Q: What surface of the target does the binder cover?

A: The target is a transcriptional regulator with an XRE-family HTH domain from Deinobacterium chartae, and the sequence may be just one domain of it. The binder, an antibody Fv, covers a patch of helices and connecting loops that mixes basic, polar and small nonpolar side chains. All structures and binding effects discussed here are inferred by computation, not measured.

Q: The target sequence is MTSNLPVFGARVREWRAAHKWSLRQLAQKVQSSPAHLCMIENDQVRPSLDLLSRLAAAFGLSLEALLVFLSEDARIRESLDACARTFGDRYARLRDPSWQALLLHTRRLTAVEPSEQGWLRLHQTFEKVLSQPALASD

The starting antibody, numbered sequentially along each chain, is VH: QVQLQQPGAELVKPGASVKLSCKASGYTSKDGSMNWVKQRPGQGLEWIGNVFIEIKLANYNEKFKNKATLTVDTSSSTAYMQLSSLTSDDSAFYYCVRDDDDDFQYWGQGTLVTVSA VL: EIVMTQAAPSVPVTPGESVSISCRSSKSLVDSEGDIYLNWFLQRPGQSPQLLIYRADNRASGVPDRFSGSGSETAFTLRTSRVEAEDVGVYYCMQEFYPPHTFGSGTKLELK

The predicted pose of the binder on its target:
Amino acid sequence: MTSNLPVFGARVREWRAAHKWSLRQLAQKVQSSPAHLCMIENDQVRPSLDLLSRLAAAFGLSLEALLVFLSEDARIRESLDACARTFGDRYARLRDPSWQALLLHTRRLTAVEPSEQGWLRLHQTFEKVLSQPALASD
Amino acid sequence: QVQLQQPGAELVKPGASVKLSCKASGYTSKDGSMNWVKQRPGQGLEWIGNVFIEIKLANYNEKFKNKATLTVDTSSSTAYMQLSSLTSDDSAFYYCVRDDDDDFQYWGQGTLVTVSA
Amino acid sequence: EIVMTQAAPSVPVTPGESVSISCRSSKSLVDSEGDIYLNWFLQRPGQSPQLLIYRADNRASGVPDRFSGSGSETAFTLRTSRVEAEDVGVYYCMQEFYPPHTFGSGTKLELK
Repeated sequence: MTSNLPVFGARVREWRAAHKWSLRQLAQKVQSSPAHLCMIENDQVRPSLDLLSRLAAAFGLSLEALLVFLSEDARIRESLDACARTFGDRYARLRDPSWQALLLHTRRLTAVEPSEQGWLRLHQTFEKVLSQPALASD
Repeated sequence: QVQLQQPGAELVKPGASVKLSCKASGYTSKDGSMNWVKQRPGQGLEWIGNVFIEIKLANYNEKFKNKATLTVDTSSSTAYMQLSSLTSDDSAFYYCVRDDDDDFQYWGQGTLVTVSA
Repeated sequence: EIVMTQAAPSVPVTPGESVSISCRSSKSLVDSEGDIYLNWFLQRPGQSPQLLIYRADNRASGVPDRFSGSGSETAFTLRTSRVEAEDVGVYYCMQEFYPPHTFGSGTKLELK
């Protein structure tokens, strides 16, 4: 079971790219390895509090700002998990990890709130779209 | 011009400790680490660990975590490695090497540690 | 720990020949941006190691252009054209992708 935050790694990559730093350069600045940072950017491992503090310092952010990003991602994930718990018996795809990943990645393209009802609306919209034969175009 | 200066040799008795120095001269970035490498005569190279210079935190190869202690004194631009509880297996050359934007470009000339009664 | 393998412990060579030295890693040394974390060193008799190639294919400052590096995720090659007497020594590959940093066992280049 993973507790990975699907947007935190992308934010680290974006901040690193804004400074025009390679993974090697960031690893030297935060006393880590290119491999470890690569895994963090791909949401494969969670950074320790010590590493989070060093990342914040390197990016000119407070540790509190980084923790807010982590907390917000956790809240978004928990709201989808809650939707799956409430509606998953009726809508089994809400429990499918690949389907959940689709919902997480696409919610920011809509006005959907990260709530049980917002997730349900997004799910139903995609089920309607994906079940329509007219989407098979040339 | 960056140079890393190490004493040439240390003769020590079994069971003792020795503290090896590595003095940097020239201009160096605060980013980066000082690394230590062991080479027994006629044998290959082993990474012992490093110390990140600005934050003074050390990382160790598991094989050496109970043998070596790595420190840095930024006021004197000198890195140190202390080797404890010396045995004949510790007789070797010990190199310091800087890892920064130039990767492992700058090596000291090595200190030969000889452990004998 | 990433194991670095240099299968050939020595390579005899005649001055003027071209030679290749191989190195393999037990895991990929490539990051998500395509950067490769493999270095090559030459240790001449009685000297400390000298960096020849960094990040698989970049020649270090002051290294003659007859040296070049190439390689893929787990297989790497150091080449030197027209071998000279000063090229005699032991060649080591090293990875710095995952701690602990690890070296190959070395390949000794010897004159015939």

How do the two meet?

A: The heavy chain faces target R24, Q28, K29 and Q31. The light chain also reaches R24, along with R16, L23 and the stretch from S33 to A35. Each trial is compared with the reference, the best design so far, beginning with this one.

Q: What happens with I to N at heavy position 55?

A: Predicted binding is much stronger. In CDR-H2, the isoleucine only rests against Q31, in a target loop. Asparagine keeps that contact and adds a hydrogen bond, probably the source of the gain, since one amide can pair with another. Light F97 also picks up contact with target C38. This design becomes the reference.

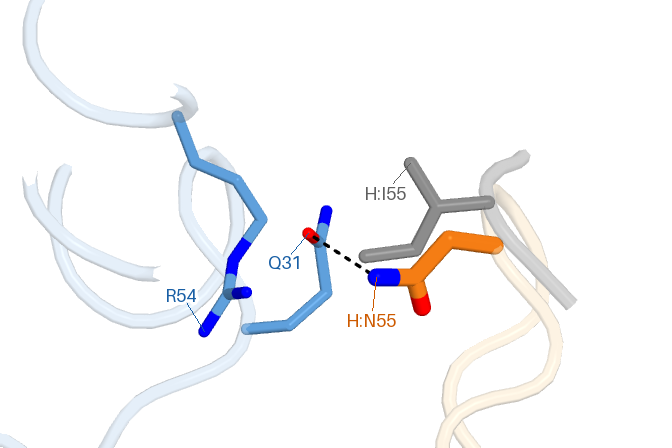
I to N at heavy position 55 is shown near target Q31 and R54, with the old side chain gray, the new one orange and target residues blue. These views use one predicted model apiece and draw its polar contacts as dashes; the description keeps to bonds found in a majority of the models.

Q: The next trial combines G to A at heavy position 32, D to P at heavy position 101 and E to D at light position 33. How does it fare?

A: It gives stronger predicted binding. Heavy position 32 has no lasting target contact in either form. In CDR-H3, D101 only grazes the target, whereas proline lies against Q28 and makes a backbone hydrogen bond to R24. In CDR-L1, the shorter acid keeps the salt bridge to target R16 and adds R13. Heavy D102 gains a hydrogen bond to Q25, and light R55 no longer sits close to the like-charged R24. No mutation can be credited alone, and all three pass into the reference.

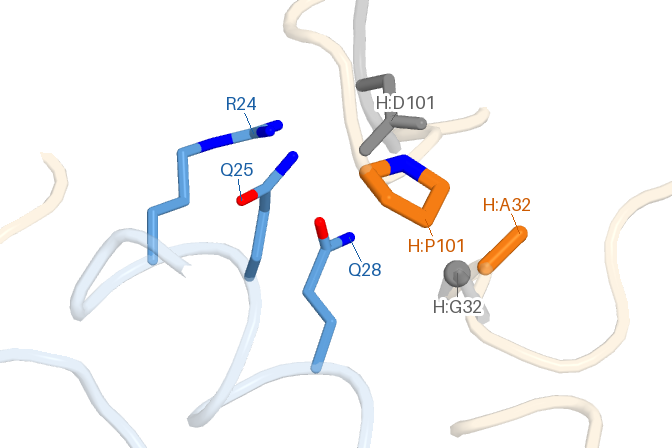
D to P at heavy position 101 and G to A at heavy position 32 are shown with target R24, Q25 and Q28.

Q: What about N to I at position 55, D to E at position 99 and P to D at position 101, all in the heavy chain?

A: Predicted binding is much weaker, so the reference stands. Isoleucine gives up the hydrogen bond to target Q31. E99 keeps the salt bridge to R24 but loses the backbone bond to Q28, and D101 bonds through the backbone to R24 and Q25 but no longer packs against Q28. The links from heavy D102 to Q25 and light E96 to R24 also disappear. The first trial suggests that position 55 accounts for some of the loss.

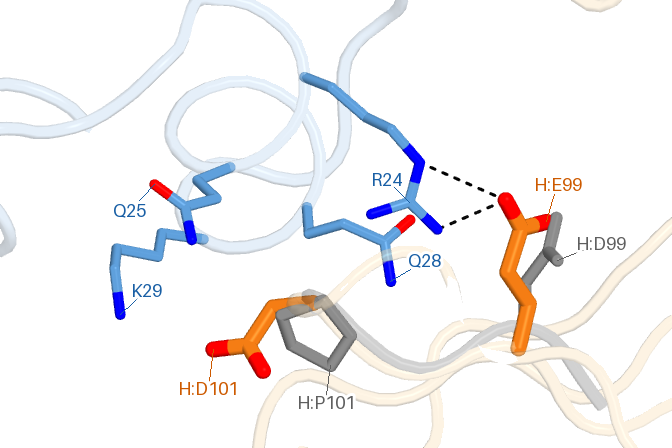
P to D at heavy position 101 and D to E at heavy position 99 are shown with target R24, Q25, Q28 and K29.

Q: And D to R at light position 33?

A: The result is weaker predicted binding. Aspartate pairs with the helical target residues R13 and R16, while arginine forfeits those salt bridges and puts a positive charge beside R16. Attraction has probably turned into repulsion, and the aspartate stays.

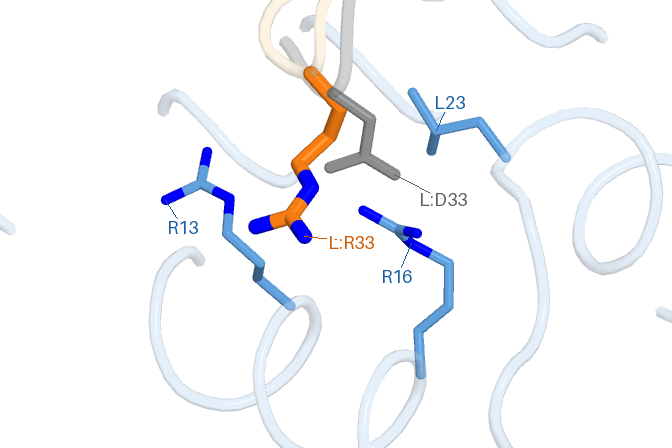
D to R at light position 33 is shown with target R13, R16 and L23.

Q: What comes of D to E at heavy position 31, D to K at heavy position 103 and Y to F at light position 37?

A: Together they make predicted binding much weaker and are dropped. E31 retains the salt bridge to target K29, and F37 still lies against R24 and P34. K103, however, loses the salt bridge to R24 and hardly reaches it, and heavy P101 loses its backbone bond there. Lysine near an arginine is a plausible cause, but the other mutations may contribute.

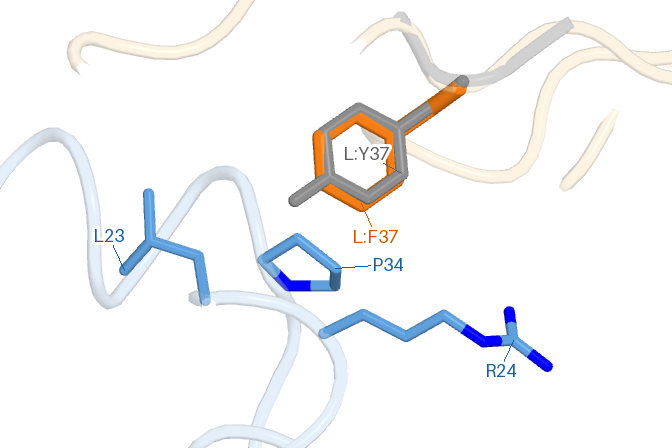
Y to F at light position 37 is shown with target L23, R24 and P34.

Q: How does L to S at heavy position 57 compare?

A: Predicted binding is essentially unchanged. In the reference, this CDR-H2 leucine only brushes target Q31 and R54, and serine just brushes Q31. So marginal a contact apparently leaves little to lose. The reference keeps leucine.

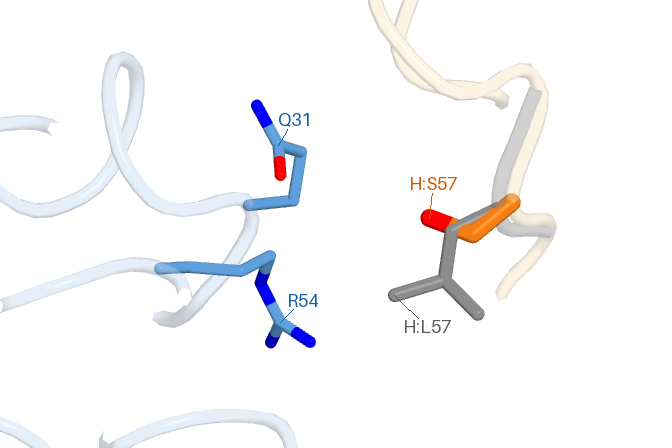
L to S at heavy position 57 is shown with target Q31 and R54.

Q: What does D to L at light position 35 do?

A: It makes predicted binding weaker and is not kept. Either side chain makes only a glancing contact with S22, in a target loop, so direct contacts do not explain the result. Removing a negative charge near a basic surface might matter.

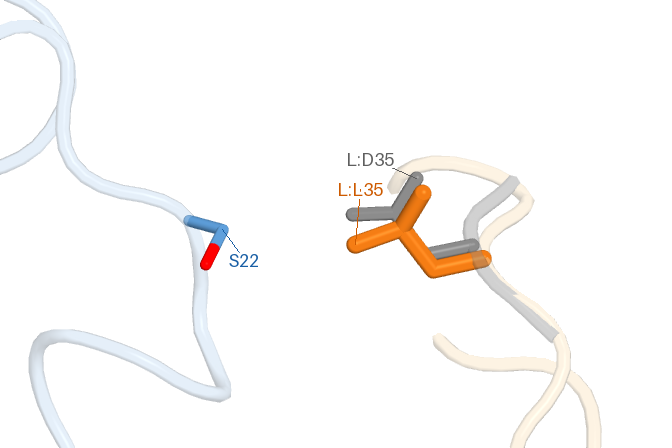
D to L at light position 35 is shown with target S22.

Q: And F to L at light position 97?

A: Predicted binding is weaker with leucine. The CDR-L3 phenylalanine covers P34, A35 and C38 on a target helix. Leucine preserves the contacts with P34 and A35, including the bond between its backbone and that of A35, but misses C38. The larger ring seems to cover this nonpolar patch better, and it remains.

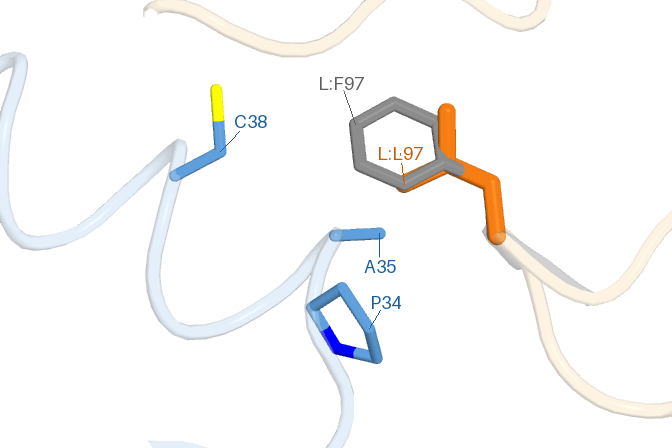
F to L at light position 97 is shown with target P34, A35 and C38.

Q: What about D to L at heavy position 31?

A: This trial shows weaker predicted binding. The CDR-H1 aspartate both packs against target K29 and forms a salt bridge with it. Leucine can only pack, which suggests that the charge pairing is useful. Aspartate is retained.

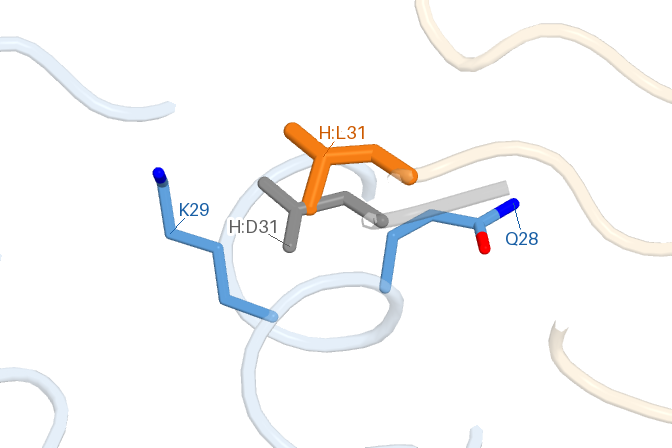
D to L at heavy position 31 is shown with target Q28 and K29.

Q: How does D to F at heavy position 103 turn out?

A: Predicted binding stays about level, and the reference is unchanged. The salt bridge to target R24 gives way to a ring lying against it. Aromatic rings can interact favorably with arginine, which may offset the loss. The earlier lysine here offers neither kind of contact, though it comes with other mutations.

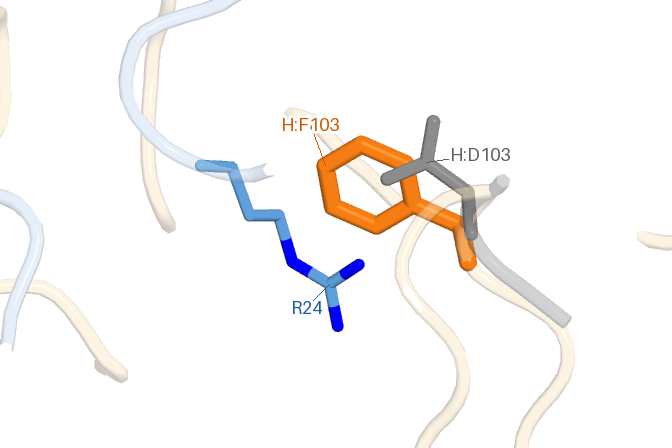
D to F at heavy position 103 is shown with target R24.

Q: And S to A at heavy position 33?

A: There is little difference in predicted binding. Both small side chains sit at the fringe of target Q28, so the hydroxyl appears to add little. The reference keeps serine.

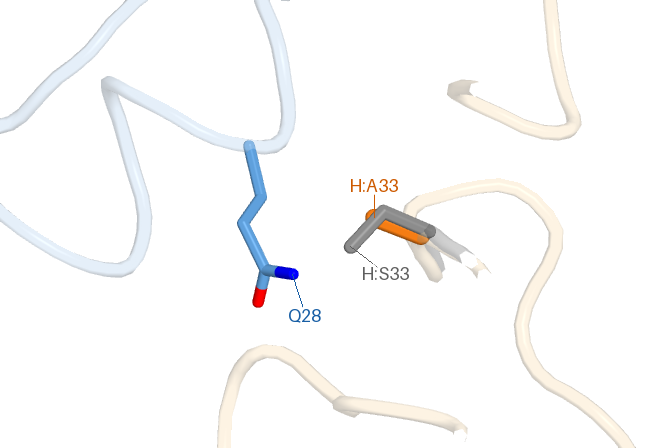
S to A at heavy position 33 is shown with target Q28.

Q: What follows from D to H at light position 31?

A: Predicted binding becomes much weaker, and the mutation is rejected. Aspartate rests against target L23, while histidine loses that contact and only skims C38. Light D33 now contacts L23, and light Y37 loses P34. The bulkier ring may disturb how CDR-L1 sits, and the lost negative charge could also count.

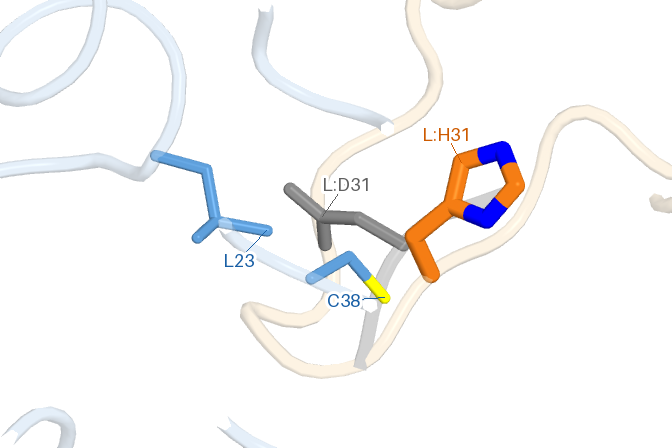
D to H at light position 31 is shown with target L23 and C38.

Q: What about D to S at position 35, Y to D at position 37 and F to L at position 97, all in the light chain?

A: Predicted binding is much weaker, and the reference holds. No reliable arrangement of the complex emerges, so the new contacts cannot be described. In the reference, Y37 and F97 both lie against target P34, and this trial removes both rings. Leucine at 97 is already unfavorable alone, but the share of each mutation is unknown.

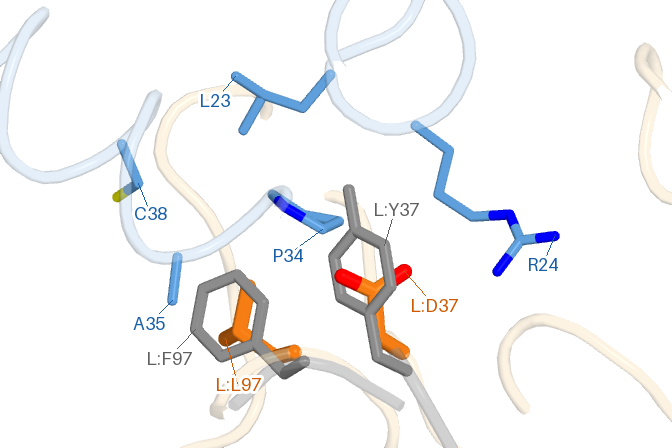
F to L at light position 97 and Y to D at light position 37 are shown with target L23, R24, P34, A35 and C38.

Q: And F to Q at heavy position 52, P to S at heavy position 101 and E to Q at light position 96?

A: The combination gives much weaker predicted binding and is not adopted. Heavy position 52 leaves target Q31 for Q28, bonding to its backbone. S101 has no stable contact, and light Q96 loses the salt bridge to R24, although heavy D102 forms one. Heavy D31 loses its salt bridge to K29, and heavy N55 parts from Q31. The binder appears to shift, and no single mutation can be blamed.

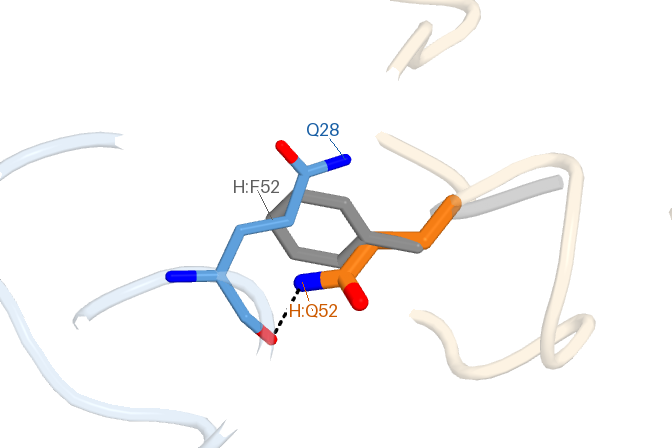
F to Q at heavy position 52 is shown with target Q28, with the old binder laid onto the new pose.

Q: Which design is best overall?

A: The one from the second trial, with heavy A32, N55 and P101 and light D33. Its predicted binding is much stronger than that of the start, with moderate confidence in the modelled interface. Its sequence is VH: QVQLQQPGAELVKPGASVKLSCKASGYTSKDASMNWVKQRPGQGLEWIGNVFIENKLANYNEKFKNKATLTVDTSSSTAYMQLSSLTSDDSAFYYCVRDDPDDFQYWGQGTLVTVSA VL: EIVMTQAAPSVPVTPGESVSISCRSSKSLVDSDGDIYLNWFLQRPGQSPQLLIYRADNRASGVPDRFSGSGSETAFTLRTSRVEAEDVGVYYCMQEFYPPHTFGSGTKLELK

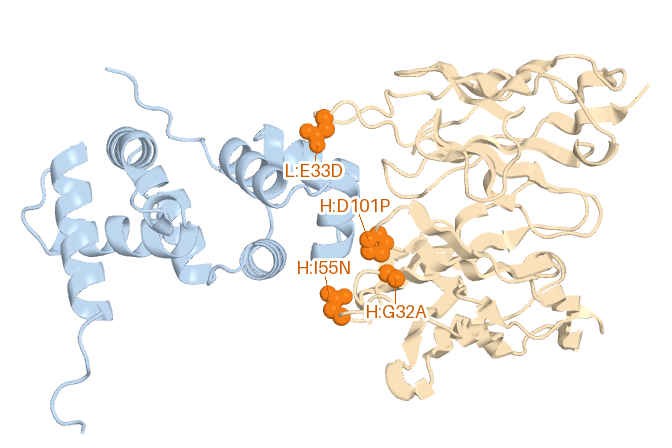
The whole final complex is shown with the target pale blue, the binder pale orange and side chains that differ from the start as orange spheres.

Q: What does this target want from a binder?

A: The predictions favor acids facing its basic residues: light D33 at R13 and R16, and heavy D31 at K29. Target R24 is surrounded by heavy D99, P101 and D103 and light Y37 and E96, though most of these are changed only in combination, and heavy position 103 accepts an aromatic ring too.

They also favor a hydrogen-bonding amide at heavy position 55 for Q31, a large ring at light position 97 over P34, A35 and C38, and aspartate at light positions 31 and 35. Heavy positions 33 and 57 tolerate the small side chains tried. The changes to avoid are positive charge beside the target's arginines, leucine in place of the acids at heavy 31 or light 35, histidine at light 31, and less aromatic cover around P34.